The target is holo-[acyl-carrier-protein] synthase from an Actinomycetes bacterium, an enzyme that attaches the phosphopantetheine arm to acyl carrier protein.

Target sequence: MSQLPGVGIDLLEISRLEVALKRRPGLKLRLFDPGEIEFCERSRRPARQLATRFCAKEATIKALGLRSANMRDIVVCGGGMEPPRILLKGHAARVARDNGVSVSISLTHERGMAAAVAVTTRP

The binder is a 119-residue nanobody, whose three variable loops are called CDR1, CDR2 and CDR3.

Starting sequence: QVQLAETGGGLVQPGGARTLSCAASESIFKIGTMGWYRQAPGKPRELVAEINSYGNTIYGDSLKGRFTISRDNAANTVNLQMNNLAPEDTALYYCNAGFFTSRGDVEYWGQGTQVTVSS

Folding the sequences together gives this model.
């Protein structure tokens, strides 16, 4: 009987991501789906929205027990007027399917920090 | 400080092909997403291709279909196959390796290798 961690949490200083995105021109597209970028950049302060989504991806990786994953295979959908959700692709999707789980998330930010939690759930 | 070594640059005729190779130490190769960026004179550096340790790839928008990135785990290299080269592909090509996490970020750049497509 295999055991998944089942829960993951991540915390990130928003300015660290903001500086990294400025310094490395390809990093944004490496970490985020184009739809995520489009959604976040409608905000006056896109860095906060991007940072919470990054945290959600990291939290999801931890909850699924992945050693590594393509960050674009873990996509945060929604988050404006509707609750945020996770869409899994590739290896992450295969792990979730093989274990019969889906992933639920919650995001937050306060002052200069972003955070997310991810929990695996059974249908 | 040299942590990545690019090879394979040089002069190429239009329509030609070339493979760039980036050698990395085992520790760098294992931890990160590796990729290729390029910078033509007077233009910003742009993403060409990236590949993670699982083999997943991302390509720059204008480069899909002509360029292929791959990993050679036995040699600890990442290779960029470039086909149907045009003068617009003339640039200094950089290997990049690293990761960004909530706990820390590490990034390595090569010195770059010049690809020149003669008109």
């Amino acid at each position: 009987m295999s055991q998944l961690p089942g829960v993951g949490i991540d915390l990130l200083e928003i300015s660290r991501l903001e500086v990294a995105l400025k310094r490395r021109p390809g990093l944004k597209l490496r970490l985020f789906d184009p739809g995520e970028i489009e959604f976040c950049e409608r905000s006056r302060r896109p860095a906060r929205q991007l940072a919470t989504r990054f945290c959600a991806k990291e939290a999801t990786i931890k909850a699924l027990g992945l050693r590594s994953a393509n960050m674009r295979d873990i996509v945060v959908c929604g988050g404006g007027m509707e609750p945020p959700r996770i869409l899994l692709k590739g290896h992450a999707a295969r792990v979730a399917r093989d274990n019969g789980v889906s992933v639920s998330i919650s995001l937050t930010h306060e002052r200069g920090m972003a955070a997310a939690v991810a929990v695996t759930t059974r249908p | 400080q040299v942590q990545l070594a690019e090879t394979g640059g040089g002069l190429v005729q239009p329509g030609g092909a070339r493979t760039l190779s980036c050698a990395a130490s085992e520790s760098i190769f294992k931890i990160g997403t590796m990729g290729w960026y390029r910078q033509a004179p007077g233009k910003p550096r742009e993403l060409v291709a990236e590949i993670n340790s699982y083999g997943n790839t991302i390509y720059g928008d204008s480069l899909k279909g002509r360029f292929t990135i791959s990993r050679d785990n036995a040699a600890n290299t990442v290779n960029l196959q470039m086909n149907n080269l045009a003068p617009e592909d003339t640039a200094l090509y950089y290997c990049n390796a690293g990761f960004f996490t909530s706990r820390g970020d590490v990034e390595y750049w090569g010195q770059g290798t010049q690809v020149t497509v003669s008109s």

Both chains are numbered sequentially, so the nanobody's positions follow no antibody numbering scheme. The site on the target is mostly helical, taking in a stretch from R16 to L31 along with F54 and E58. A strand supplies D10 to L12, and loops supply R24, S68 and N70.

All structures and binding outcomes here are computed, and none has been measured. Each mutant is built on the incumbent, the best design so far, and compared with it. The first incumbent is the starting design, which has no reliably predicted binding pose.

## Mutant 1: S102Y

S102Y replaces a small CDR3 serine with a bulky aromatic residue. Without a reliable pose, the serine has no known partners. Compared with the incumbent, the mutant shows a loss of predicted affinity. It has no dependable pose either, so contacts cannot explain the loss, and the serine stays.

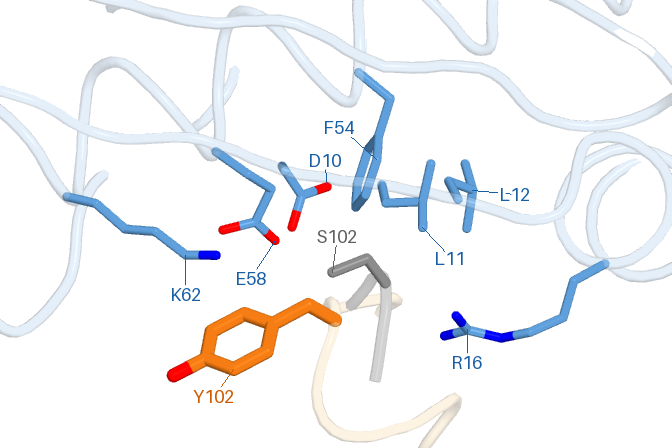
S102Y near target D10, R16 and E58, with the old side chain gray, the new one orange and target residues blue. The close-ups each come from a single predicted structure, whose polar contacts are dashed; the text follows the consensus of the predictions, so the two can differ.

## Mutant 2: G98L and F100Y

The binder is altered by G98L, which adds a hydrophobic side chain, and F100Y, which adds a hydroxyl to a ring. Neither CDR3 position has assignable contacts yet. The modelled grip on the target loosens. The pose remains uncertain and the two effects cannot be separated. Both substitutions are dropped.

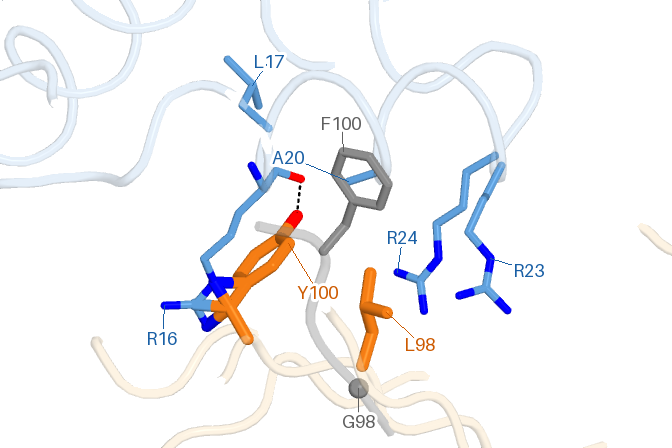
G98L and F100Y with target R16, L17, A20, R23 and R24.

## Mutant 3: D105E

D105E lengthens an acidic CDR3 side chain, whose partners are still undefined, by one methylene. With this substitution, predicted affinity rises. A credible pose appears, in which E105 forms a salt bridge with target R24. The extra reach probably helps the carboxylate meet the arginine. This mutant becomes the incumbent.

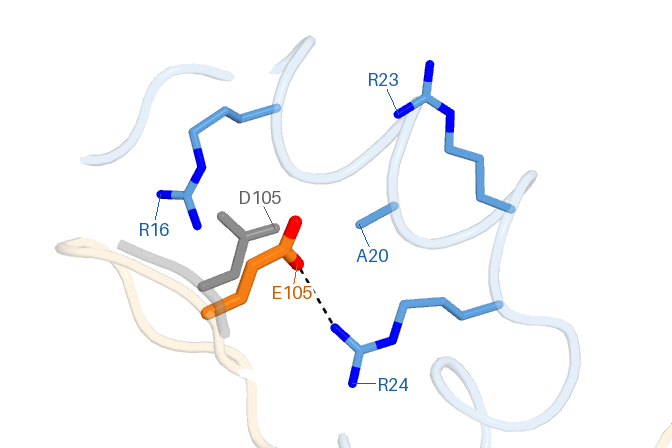
D105E with target R16, A20, R23 and R24.

## Mutant 4: Y54F and N96I

Y54F removes the hydroxyl from a CDR2 tyrosine that rests against target N70. N96I puts a hydrophobic residue in place of a CDR3 asparagine that only grazes target R30. The binder's computed affinity rises.

Binder F54 now lies along target S68, A69 and N70, while I96 packs against target R24. In the binder's framework, Y37 also meets R24 and hydrogen-bonds to the backbone of target G26, and in CDR2, N56 hydrogen-bonds to target N70. Arginine has a hydrocarbon stem that could suit isoleucine, but this pair alone cannot show which substitution matters. Both are carried forward.

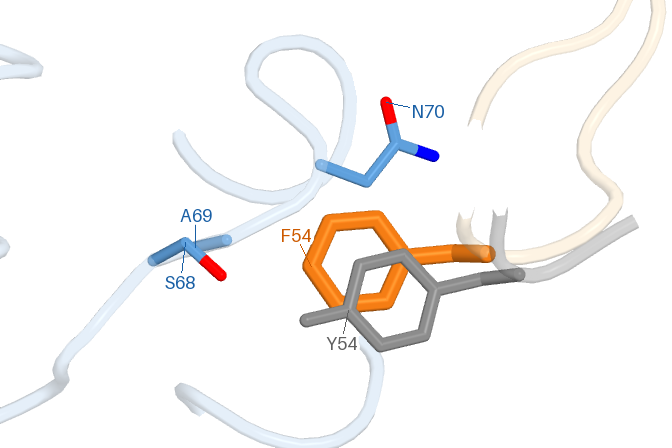
Y54F with target S68, A69 and N70.

## Mutant 5: I96D

I96D puts a negative charge where the isoleucine leans on target R24. The variant is predicted to be far less able to bind, and its pose is no longer trustworthy. An arginine nearby does not guarantee a salt bridge: this position seems to need nonpolar contact, and a short carboxylate may lose its water without finding a partner. I96 is retained.

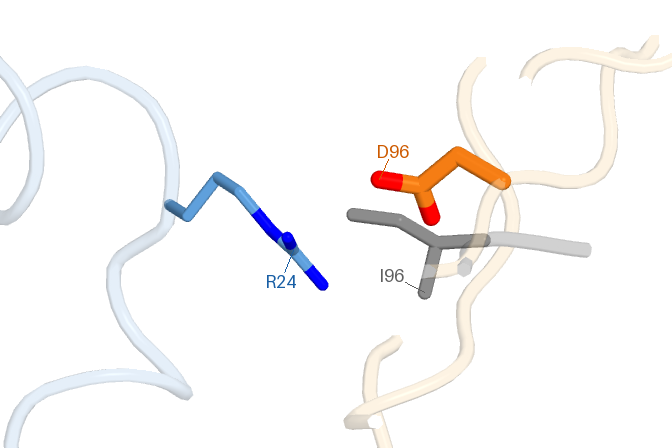
I96D beside target R24.

## Mutant 6: S102G

S102G removes the side chain of a serine that, in the incumbent, hydrogen-bonds to target D10 and uses its backbone to bond with target R16 and E58. Modelled with the target, the variant appears to be a much weaker binder, with no reliable pose. Glycine lacks the hydroxyl and makes the loop more flexible. Since tyrosine also fared worse here, the position probably needs a small polar group. S102 stays.

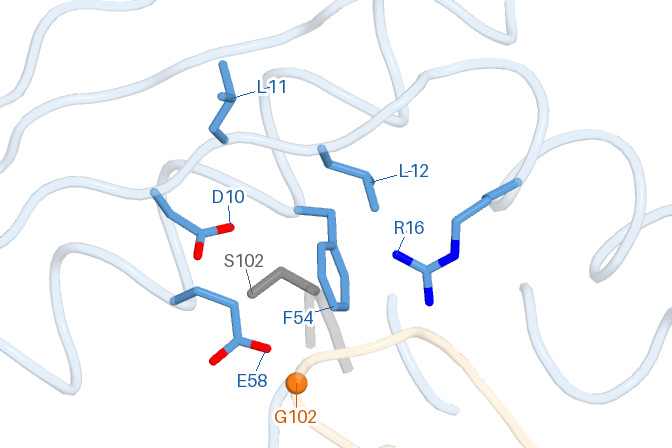
S102G with target D10, L12, R16 and E58.

## Mutant 7: G98D

G98D adds an acidic side chain to a CDR3 glycine that just brushes target R24. Relative to the incumbent, the mutant shows a gain in predicted affinity.

D98 packs against target R24 and R30 and forms salt bridges with both, so one carboxylate plausibly ties the two arginines to the loop. Around it, binder E50 comes against R30, E107 comes against R24, and E105 regains a salt bridge with R24. Binder F54 loses its packing with target N70. D98 joins the incumbent.

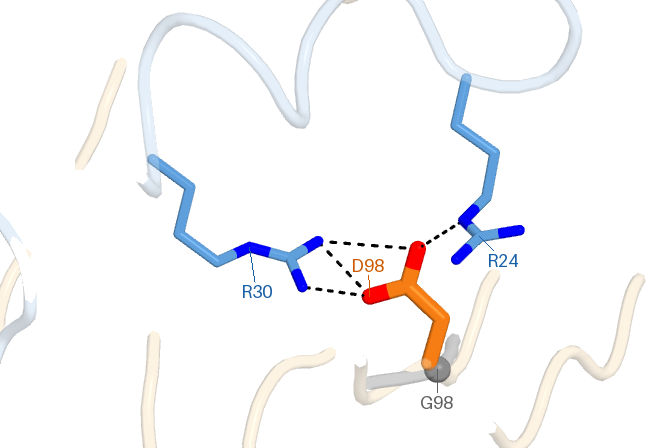
G98D with target R24 and R30.

## Mutant 8: F99L

F99L exchanges a CDR3 ring that scarcely reaches target R30 for a smaller aliphatic side chain. The predicted grip tightens. Yet L99 only skims target R24 and R30, and several contacts disappear: binder F54 with target S68, S102 with target L12, and the salt bridge from E105 to R24. The contacts do not explain the gain. L99 is carried forward.

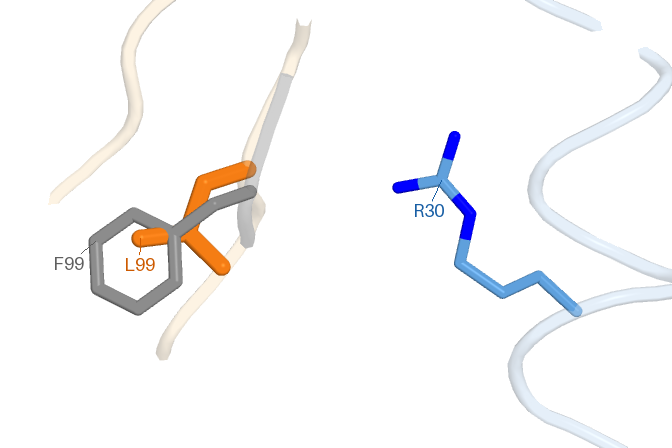
F99L beside target R30.

## Mutant 9: D98T

D98T puts a neutral, branched residue in place of the aspartate that packs against target R24 and pairs with both R24 and R30. Predicted affinity falls sharply, and no convincing pose remains. Threonine can hydrogen-bond but cannot form salt bridges, which is the likely cause, although its shape differs too. The incumbent keeps D98.

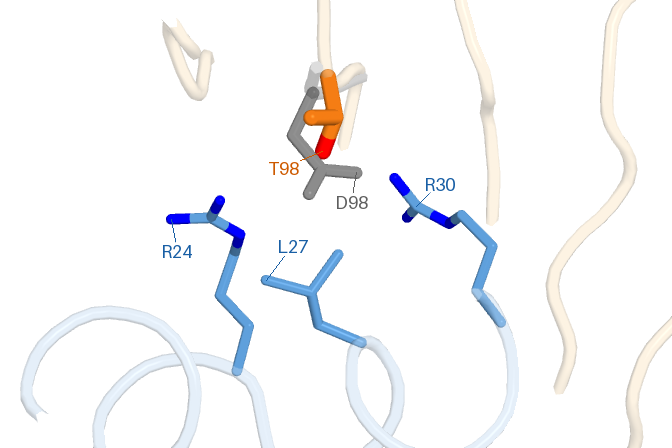
D98T with target R24, L27 and R30.

## Mutant 10: D98N

D98N modifies the same arginine-bridging aspartate, preserving its shape while removing its charge. The computed affinity falls steeply.

N98 still packs against target R24 and hydrogen-bonds to it, but both salt bridges are gone. Binder Y37 loses its packing with R24, L47 leaves target G26, and E105 loses a salt bridge with target R16. New CDR2 contacts with target A69 and N70 do not compensate. With glycine, threonine and asparagine all predicted to trail aspartate, charge seems to be what counts. D98 stays.

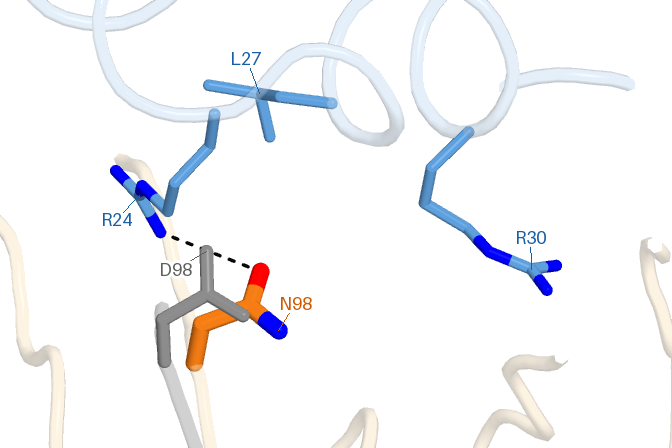
D98N with target R24, L27 and R30.

## Mutant 11: F100I

In the incumbent, F100 of CDR3 sits in a largely hydrophobic pocket lined by target L12, R16, L17, A20, L27 and F54. F100I replaces its ring with a smaller, branched side chain. The variant is expected to be much less able to bind, and it has no dependable pose. Being hydrophobic is apparently not enough, as isoleucine probably cannot fill the space as the flat ring does. F100 is kept.

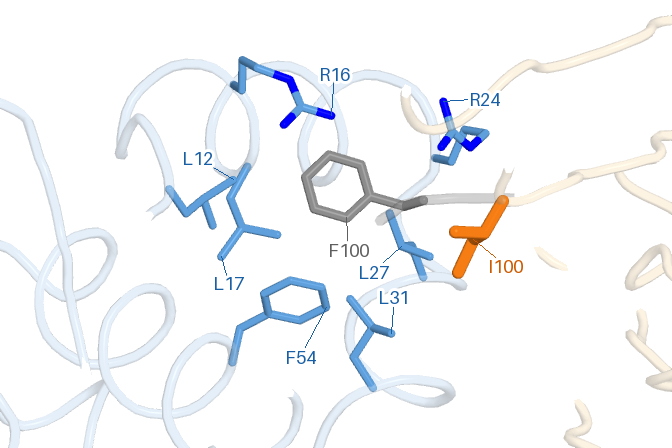
F100I among target L12, R16, L17, L27 and F54.

## Mutant 12: S53T and I96N

S53T adds a methyl group to a CDR2 serine with no consistent target contact. I96N restores the original asparagine where isoleucine packs against target R24. In the model, this variant is a far weaker binder.

T53 makes no lasting contact either, and N96 merely grazes target R30. Target R24 loses its packing with binder positions 37, 96 and 98, and binder L47 leaves target G26, though CDR2 gains contacts with target S68 to N70. I96N is the likelier cause, in keeping with I96D, but S53T cannot be excluded. Neither is kept.

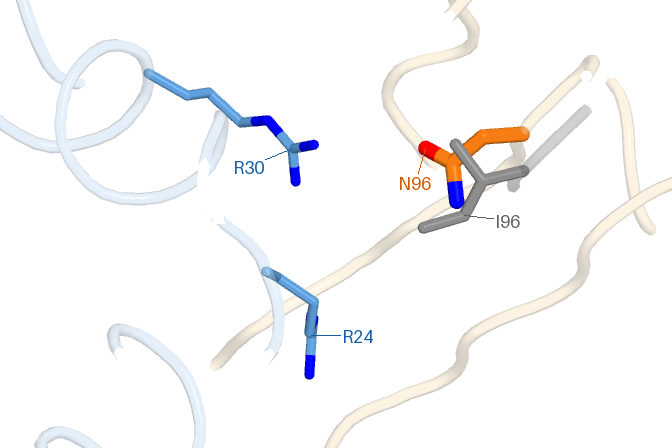
I96N with target R24 and R30.

## Mutant 13: F100Y

F100Y, now on its own, adds a hydroxyl to the ring in the target's hydrophobic pocket. Against the incumbent, the mutant shows a large loss of predicted affinity, and its pose becomes uncertain. The hydroxyl may be too long for the pocket, or costly to bury among leucines. Together with F100I, this suggests a close fit to phenylalanine, which stays.

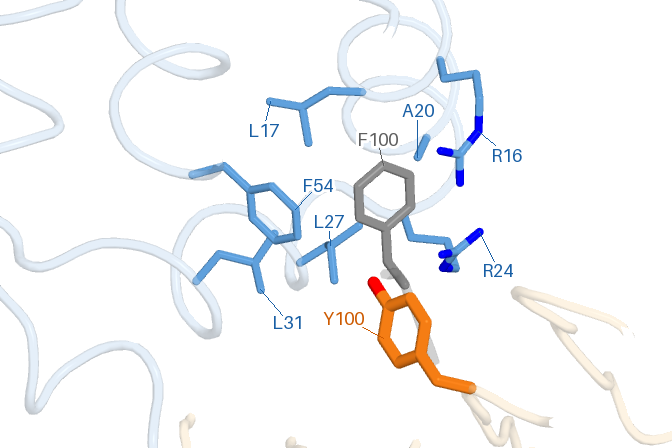
F100Y among target R16, L17, A20, L27 and F54.

## Mutant 14: F54N and G104Q

F54N replaces the binder's CDR2 ring, now only brushing target S68, with a small amide. G104Q adds a polar side chain to a CDR3 glycine at the fringe of target R16. The modelled grip stays about as it was.

Both new residues remain just as peripheral, while binder D98 gains packing with target R30 and E105 pairs with target R24. Both positions appear tolerant, unless opposite effects cancel. The incumbent is unchanged.

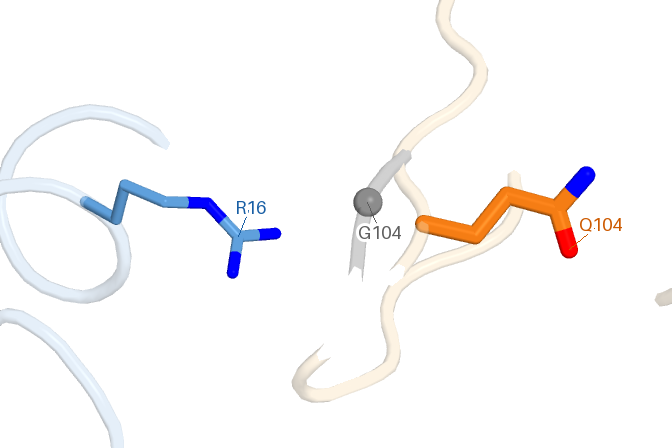
G104Q beside target R16.

## Mutant 15: S102L

S102L puts a larger, nonpolar side chain on the serine that hydrogen-bonds to target D10 and, through its backbone, to target R16. Predicted affinity drops a long way, and the model gives no reliable pose. Leucine cannot bond with D10 and may crowd the loop away from R16. The glycine, tyrosine and leucine results all fit a need for a compact hydrogen-bond donor. S102 remains.

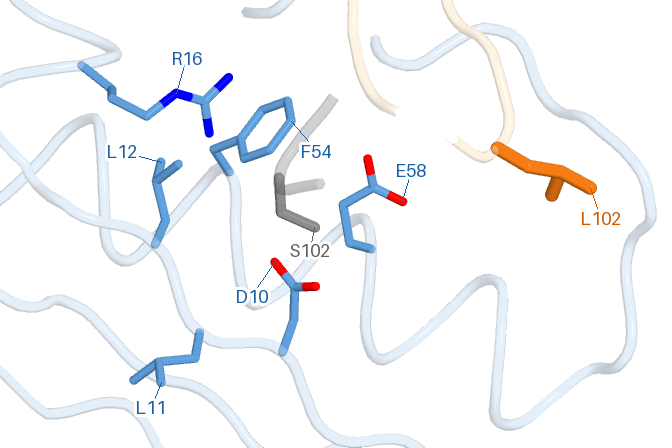
S102L with target D10, L12, R16 and E58.

## Mutant 16: T33Y

T33Y enlarges a CDR1 residue that lies against target R30. The binder's computed affinity holds roughly steady. Y33 lies against the same arginine, and binder E105 picks up a salt bridge with target R24. There seems to be room for a ring here, but little to gain from it. The incumbent retains T33.

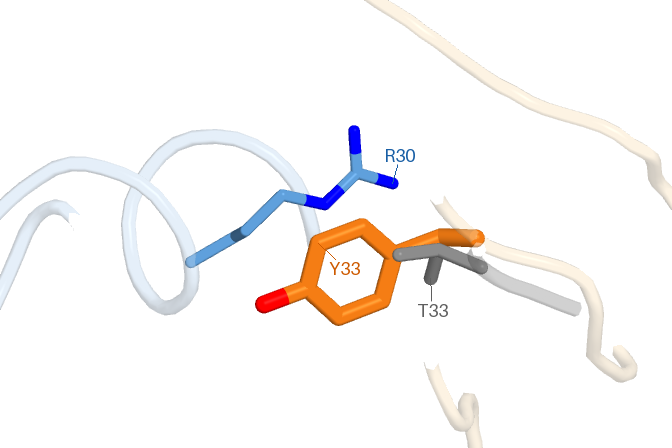
T33Y beside target R30.

## Mutant 17: L99T

L99T puts a smaller, polar residue where leucine makes glancing contact with target R24 and R30. The variant is predicted to be about as able to bind as the incumbent. T99 touches the same arginines just as lightly, so this side chain probably contributes little directly. Leucine and threonine both lack the original ring's bulk, though the contacts do not show why that would help. L99 stays.

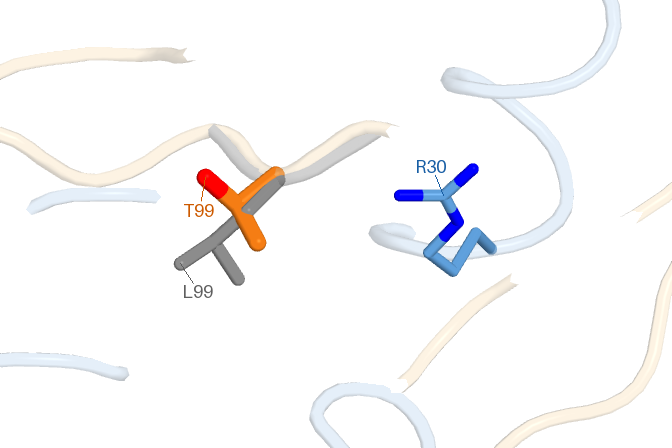
L99T beside target R30.

## Mutant 18: F100V

F100V places a small, branched side chain at the position that fills the target's hydrophobic pocket. Modelled with the target, the variant looks to be a much weaker binder and has no credible pose. Valine and isoleucine probably underfill the pocket, while tyrosine brings a hydroxyl it does not accommodate. F100 is retained.

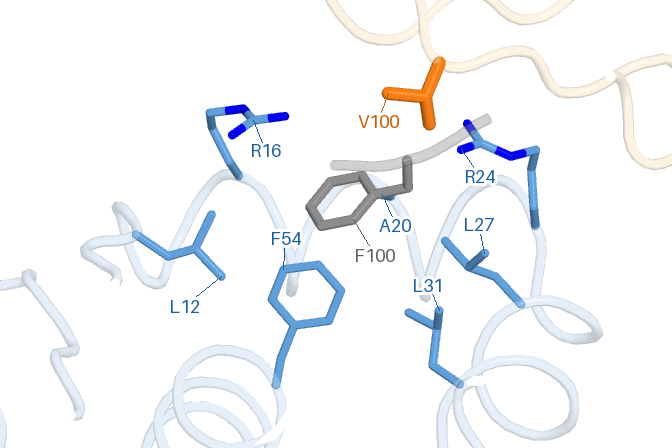
F100V among target L12, R16, A20, L27 and F54.

## The resulting design

The overall best design is mutant 8, which carries Y54F, N96I, G98D, F99L and D105E. It is predicted to bind far better than the starting design, and its interface is modelled with confidence.

Final sequence: QVQLAETGGGLVQPGGARTLSCAASESIFKIGTMGWYRQAPGKPRELVAEINSFGNTIYGDSLKGRFTISRDNAANTVNLQMNNLAPEDTALYYCIADLFTSRGEVEYWGQGTQVTVSS

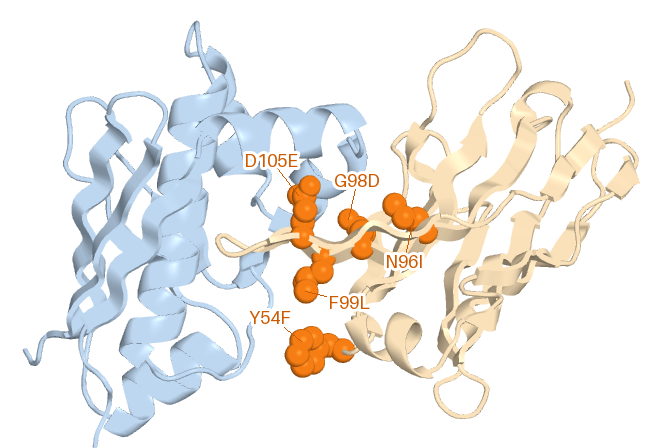
The final complex, with the target pale blue, the binder pale orange and side chains that differ from the start as orange spheres.

## What this target wants

The predictions favor an interface carried mainly by CDR3. Phenylalanine at binder position 100 fills the pocket formed by target L12, R16, L17, A20, L27 and F54. Serine at 102 hydrogen-bonds to target D10, while the backbones of T101 and S102 hold target R16.

The target's arginines favor well-placed acidic partners. Aspartate at 98 bridges R24 and R30, supported by binder E50 at R30 and E107 at R23 and R24. Glutamate is preferred to aspartate at 105, although its partner varies between models and is R16 in the final one. Target R24 also appears to need nonpolar packing, supplied by binder I96 with framework Y37 and W109.

Binder positions 33, 54, 99 and 104 appear more forgiving, though leucine is favored over phenylalanine at 99. The predictions argue against a neutral residue at 98, aspartate and probably asparagine at 96, a smaller aliphatic residue or tyrosine at 100, and either removing or enlarging the serine side chain at 102.